# Side-chain edits in a minibinder designed against a (2Fe-2S) ferredoxin domain

A surface that mixes nonpolar side chains with charged groups poses a chemical problem: a binder must cover the former without stripping water from the latter and leaving them unpaired. The site studied here, on a (2Fe-2S) ferredoxin domain-containing protein from Comamonadaceae, presented such a mixture across its strands and loops to a helical, 94-residue minibinder.

Target sequence: MKLETFKFKRIVVVCADCEDRSDGPRHLSSKSATKELRRLSADSPVRARVTRTRCLGLCPHKALAAVALGESLPAMSAEMDDEADLRVLARYAFGPDGVKR

Starting binder: SEEEINIAFAASALKILAENADSRVPVSALGGELEDTFRALPPEAIFEFREVFEEGFRRVLGLSEPLPVPDSPEGAKAFFTAKARDLLDDAMRQ

Modelled complex:
């Protein structure tokens, strides 16, 4: 197997535990956000992985936590309220302008 | 294949962690999934790619000397699984 052709240039990690909090997200679930981010990543020119993990320690009020990571991509913590926020995260992580503001 | 995806994830995660060694956030986000990935992989697959994983962990740890990876499939799997756990534990200690 040639690892260079299979490597992921971007990884987005979505908190699996945020919706278990009493002050958790109102408009997003961890599973639905992950599914949508995977859909958005499919159109990206970069190879990306979207996964879920345990509490990230961010605990945002009424929002879903996620972290975007990547080769030469500054790490970004996101507090997402709705699907518009998902698209902002996806543009950062999967778009050609993700590193540049 | 699932095995190929898991190998690619582990290699990619280590590279990303090495590029972000000055921040605990990437280790907090990836460390558990990295440990789980090594636990799920067959020992023979881990052993086949042991040079890639050794380099990855060596760079994450900032070391110049090769890590003492055991010269057996089961030993290599245990070694890398424990290294991933150690990274996560160190990041979460604070």
């Amino acid at each position: 197997m040639k690892l260079e052709t299979f490597k992921f240039k971007r990884i987005v990690v979505v908190c699996a535990d945020c919706e278990d909090r009493s002050d958790g997200p109102r408009h997003l679930s961890s599973k639905s956000a992950t599914k949508e981010l995977r859909r958005l990543s499919a159109d990206s020119p970069v190879r990306a992985r979207v996964t879920r993990t345990r509490c990230l320690g961010l605990c945002p009020h009424k929002a879903l936590a996620a972290v975007a990571l990547g080769e030469s991509l500054p790490a970004m913590s996101a507090e997402m309220d709705d699907e518009a926020d998902l698209r902002v995260l996806a543009r950062y992580a999967f778009g050609p302008d993700g590193v540049k503001r | 294949s699932e095995e190929e995806i898991n190998i690619a994830f582990a290699a990619s995660a280590l590279k990303i962690l090495a590029e972000n060694a000055d921040s605990r956030v990437p280790v907090s986000a990836l460390g558990g999934e990295l440990e789980d990935t090594f636990r799920a992989l067959p020992p023979e697959a881990i052993f086949e790619f042991r040079e890639v994983f050794e380099e990855g962990f060596r760079r994450v740890l900032g070391l110049s000397e090769p890590l003492p990876v055991p010269d057996s499939p089961e030993g290599a799997k245990a070694f890398f699984t424990a290294k991933a756990r150690d990274l996560l534990d160190d990041a979460m200690r604070q």

All structures and outcomes were computed, and none was measured in a laboratory. Each variant was made from, and compared with, the best design so far, called the template. Edited positions always belong to the binder.

1. Relative to the starting template, L88Y was predicted to make the interaction much stronger. Leu88, in helix 4, had no consistent partner, whereas tyrosine lay against target Arg54 and hydrogen-bonded to the backbone of target Cys55. Its ring and hydroxyl probably supplied reach and polarity that leucine lacked. Binder Asn6 also gained a hydrogen bond to target Arg49. This variant became the template.

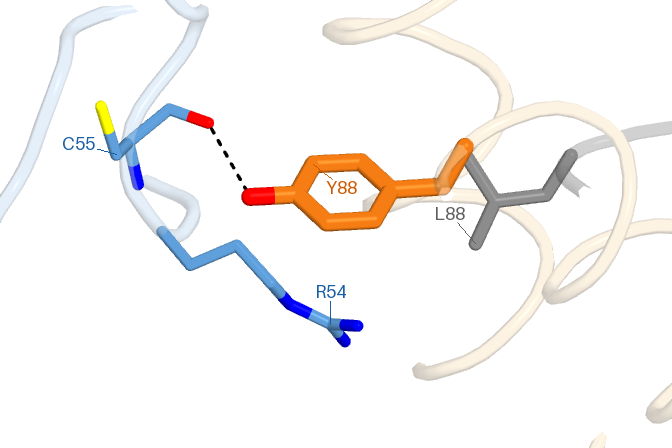
L88Y is shown with the old side chain in gray, the new one in orange, and target Arg54 and Cys55 in blue. Only one of the repeated predictions is pictured each time, with dashes for its possible hydrogen bonds; the text counts only contacts that most of the models share.

2. Given F49N, the variant was expected to fall short of the template in binding. Phe49, in helix 3, had no persistent contact in this template, and asparagine only grazed target Met1. The contacts did not explain the decline, and the edit was not kept.

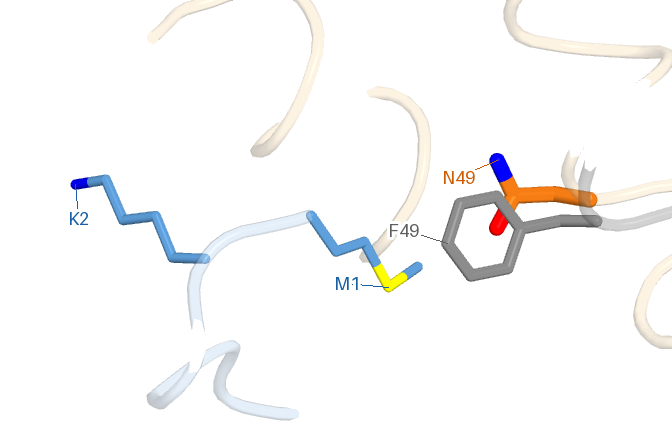
F49N is shown with target Met1 and Lys2.

3. M92E, applied to the template, yielded a much looser predicted binder. Met92, in helix 4, rested against target Cys55 and Gly57, while glutamate scarcely reached Cys55 and Leu56. Binder Ser28 also lost its hydrogen bond to this loop. A carboxylate probably suited the uncharged patch poorly, and methionine stayed.

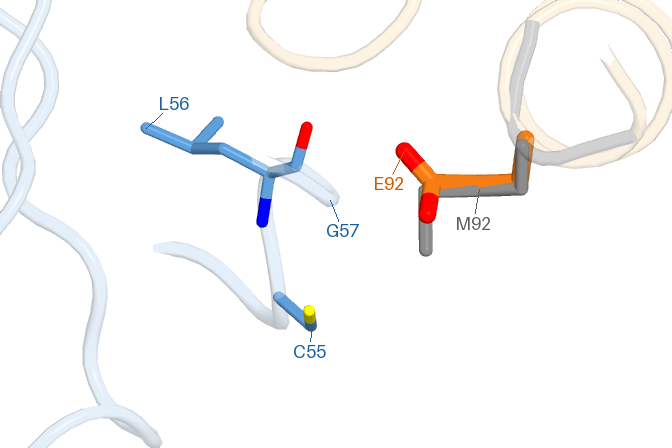
M92E is shown with target Cys55, Leu56 and Gly57.

4. Relative to the template, P26R made the modelled interaction much weaker. Pro26, in helix 2, sat against target Leu69. Arginine met target Ala75 instead, and hydrogen bonds shifted elsewhere. The compact, rigid proline may have both covered the leucine and positioned its helix, and it was retained.

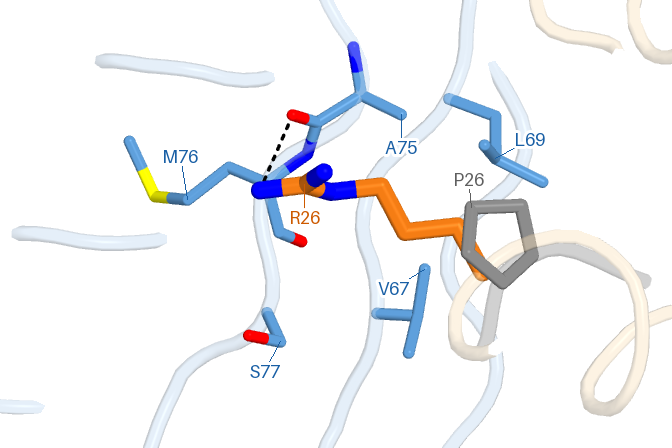
P26R is shown with target Val67, Leu69, Ala75, Met76 and Ser77.

5. Given M92F, the variant was expected to bind far less well than the template. Phenylalanine kept the contacts with target Cys55 and Gly57 and added Leu56, but binder Arg24 and Asp36 lost hydrogen bonds to target Gly57 and Thr53, respectively. Together with M92E, this suggested a need for flexibility as well as nonpolar character. The template was unchanged.

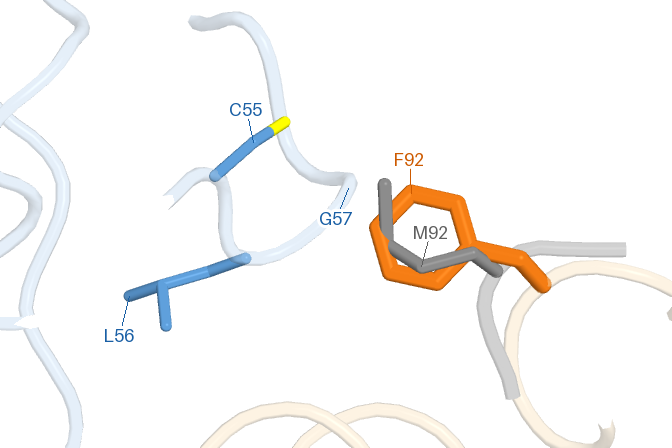
M92F is shown with target Cys55, Leu56 and Gly57.

6. F9I+E19T+D36L yielded a much looser predicted binder. In the template, Phe9 contacted target Phe8, Ile11 and Arg49, Glu19 hydrogen-bonded to the target Ser72 backbone, and Asp36 made a hydrogen bond to target Thr53 and a salt bridge with Arg54. The variant could not be placed reliably and was dropped. Lost aromatic packing or polar pairing may have contributed, but no edit was isolated.

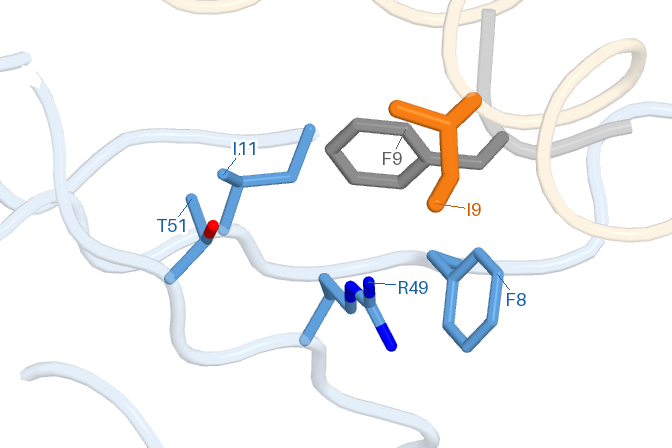
F9I is shown with target Phe8, Ile11, Arg49 and Thr51.

7. Relative to the template, F9G+V25A+Y88H was predicted to weaken the interaction greatly. The edits removed the Phe9 ring, trimmed a valine that touched target Leu58 and Val67, and replaced the tyrosine beside target Arg54. Glycine may also have destabilized helix 1. With the binding geometry uncertain and three helices altered, the effects could not be separated. None of the edits was kept.

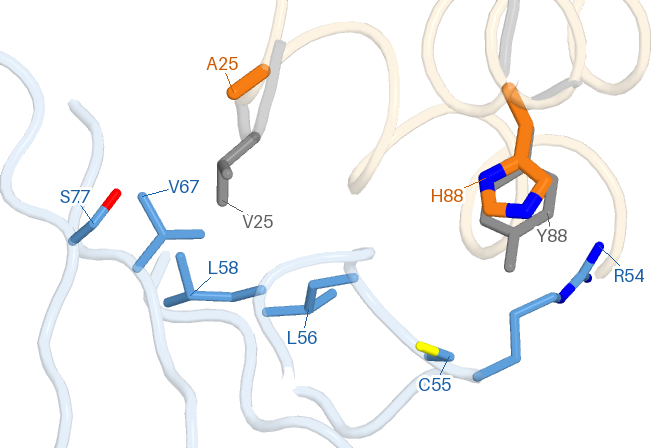
V25A and Y88H are overlaid on the template's pose with target Arg54, Cys55, Leu56, Leu58, Val67 and Ser77.

8. Given N6D, the variant was expected to roughly equal the template in binding. A hydrogen bond from helix 1 to target Arg49 became a salt bridge. The added attraction may have been offset by the cost of desolvating a charge, and asparagine remained.

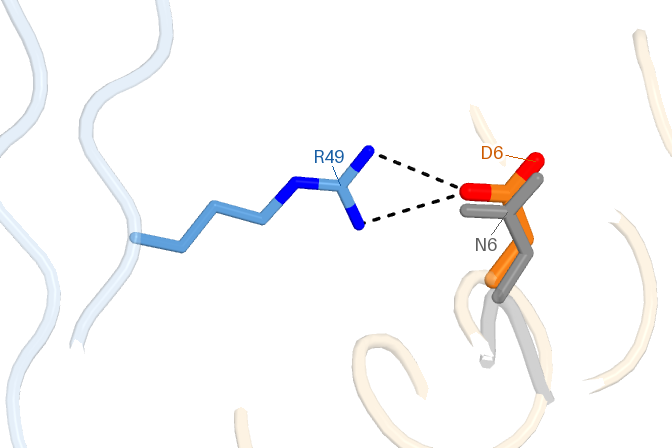
N6D is shown with target Arg49.

9. E33A, applied to the template, yielded a tighter predicted binder. Glu33, in helix 2, had pressed against target Thr51. Alanine only brushed Thr51 and Thr53, while the backbone of binder Gly32 gained a hydrogen bond to target Thr53. Removing a long, charged side chain probably let the helix settle against the strand. This variant became the template.

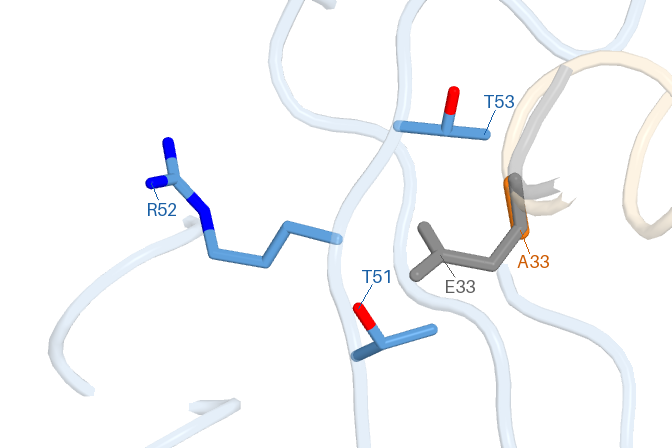
E33A is shown with target Thr51, Arg52 and Thr53.

10. Relative to the template, S12T+R24E+D36E made the computed interaction much weaker. Thr12 still touched target Phe8 but lacked serine's hydrogen bond to its backbone. Glu24 lost arginine's bond to the target Gly57 backbone, and Glu36 kept neither of aspartate's polar links to target Thr53 and Arg54. Even conservative replacements apparently disturbed polar geometry, although each edit's share was unknown. The set was discarded.

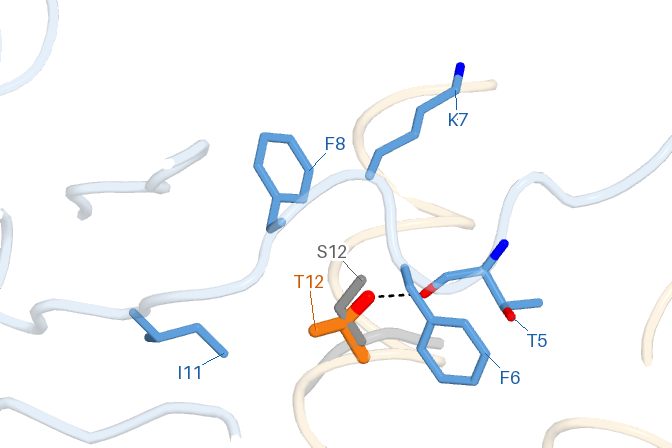
S12T is shown with target Thr5, Phe6, Lys7, Phe8 and Ile11.

11. Given Y88F, the variant was expected to fall short of the template in binding. The ring still lay against target Arg54, but the hydrogen bond to the Cys55 backbone disappeared. Because only the hydroxyl was removed, the result suggested that this group contributed to tyrosine's advantage. Tyr88 stayed.

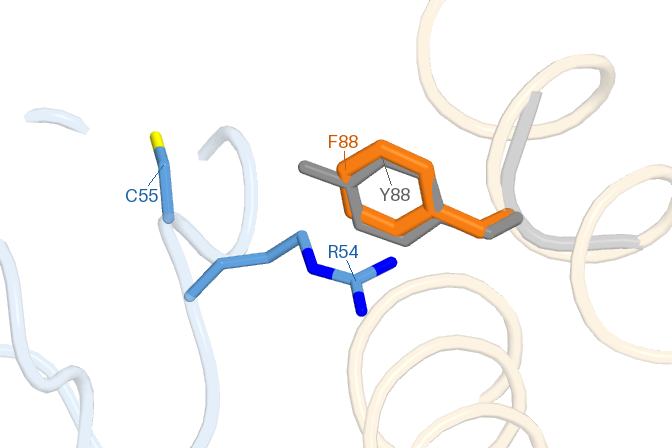
Y88F is shown with target Arg54 and Cys55.

12. N20V, applied to the template, yielded a far looser predicted binder. Asn20, in helix 1, had contacted target Leu69, and the variant had no reliable placement. Although valine might seem suited to a leucine neighbour, its branched shape may have disturbed the helix. The contacts could not settle this, and the edit was dropped.

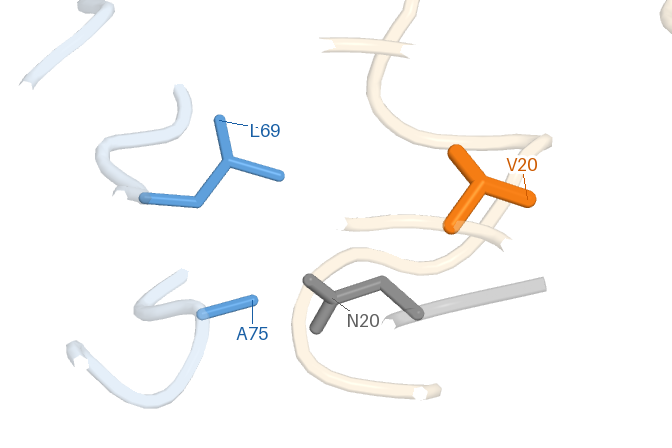
N20V is overlaid on the template's pose with target Leu69 and Ala75.

13. Relative to the template, F79M left the predicted interaction about as strong as before. Neither side chain at this helix 4 position consistently reached the target, which probably explained the tolerance. Phe79 was retained.

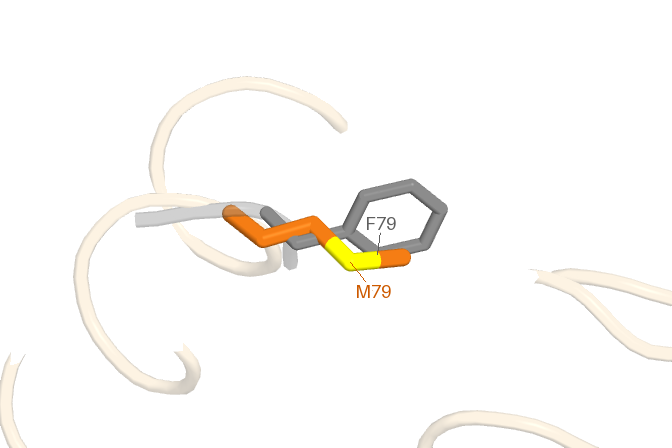
F79M is shown with no target residue near enough to draw.

14. Given I5D+S28I+F49N, the variant was expected to surpass the template in binding. Asp5 preserved isoleucine's contact with target Phe8 and added a salt bridge with Lys7 and a backbone hydrogen bond to Arg49. Ile28 exchanged serine's hydrogen bond to the target Leu56 backbone for nonpolar contact with that residue. Phe49 had touched target Met1 and Leu3 in this template, whereas asparagine only skimmed Lys2. Charge pairing and added packing were plausible causes, particularly as F49N alone had been unfavorable earlier, but no single edit could be credited. All three entered the template.

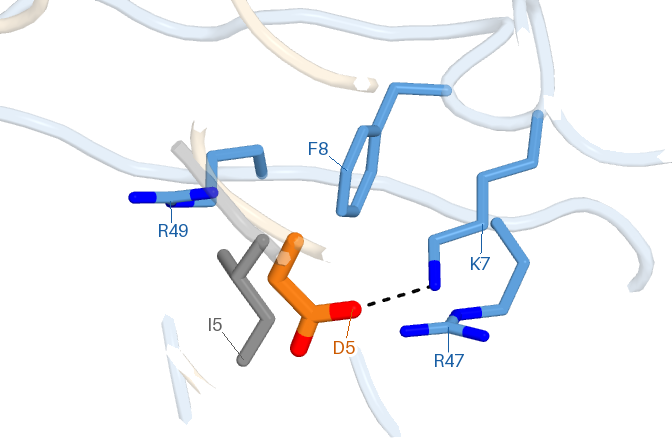
I5D is shown with target Lys7, Phe8, Arg47 and Arg49.

15. S12W, applied to the template, yielded a much looser predicted binder. Ser12, in helix 1, had hydrogen-bonded to the backbone of target Lys7 and Phe8. Tryptophan kept the Phe8 bond, added one to target Glu71 and spread over Lys9, Arg10, Ile11 and Gly70. However, the Lys7 bond vanished, and binder Asp5 and Ala8 lost contacts, suggesting that the bulky ring displaced the helix. Serine stayed.

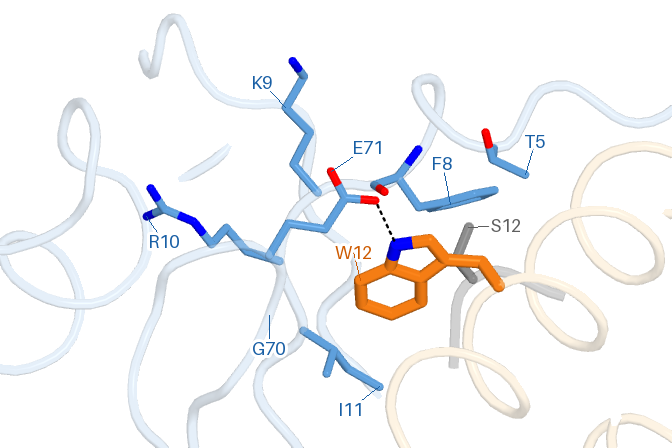
S12W is shown with target Thr5, Phe8, Lys9, Arg10, Ile11, Gly70 and Glu71.

16. Relative to the template, A33V made the modelled interaction neither clearly stronger nor weaker. Valine engaged target Val13, Thr51 and Thr53 more fully than alanine had, but binder Ala29 lost contact with target Val67. The position appeared to accept either small nonpolar residue, and alanine remained.

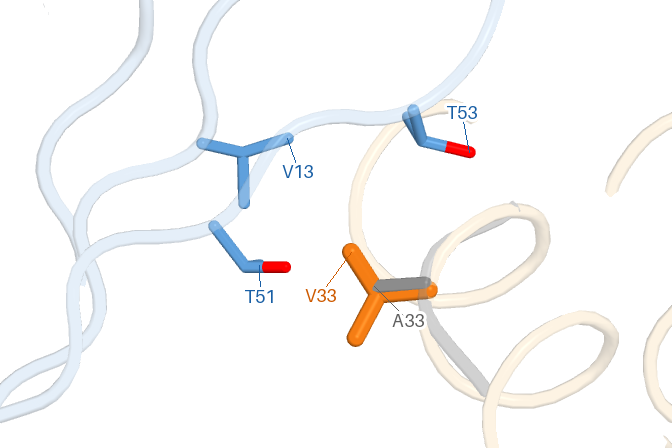
A33V is shown with target Val13, Thr51 and Thr53.

The best design overall was variant 14, which carried I5D+S28I+E33A+F49N+L88Y. Its interface was modelled with confidence, and it was predicted to bind far better than the starting design.

Final binder: SEEEDNIAFAASALKILAENADSRVPVIALGGALEDTFRALPPEAIFENREVFEEGFRRVLGLSEPLPVPDSPEGAKAFFTAKARDLYDDAMRQ

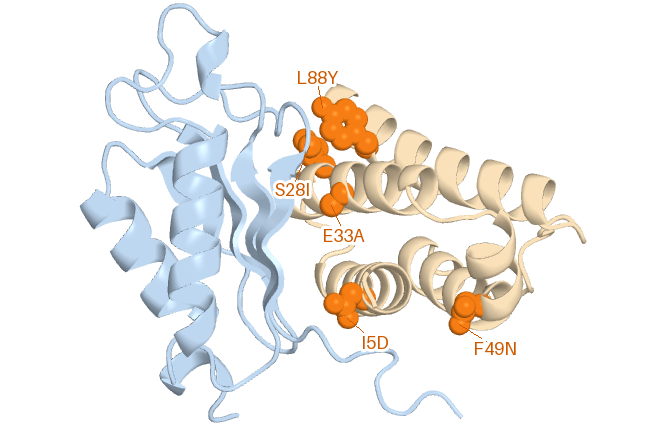
The final complex is shown with the target in pale blue, the binder in pale orange, and side chains differing from the start as orange spheres.

Overall, the predictions favored a nonpolar centre bordered by well-placed polar groups. Binder Phe9, Ile16, Pro26, Ala29 and Leu30 covered target Phe8, Ile11, Val13, Val67 and Leu69, while binder Val25 and Ile28 met target Leu58 and Leu56. Around them, binder Asp5 paired with target Lys7, and binder Glu35 and Asp36 with target Arg54, although these pairs were not tested individually.

Single edits to the binder favored a hydroxyl-bearing ring at 88, flexible methionine at 92, proline at 26, asparagine at 20, a small hydrogen-bonding residue at 12 and a small nonpolar one at 33. The predictions argued against glutamate at 33 or 92, arginine at 26, valine at 20, and large rings at 12 or 92, even where those rings touched more of the target.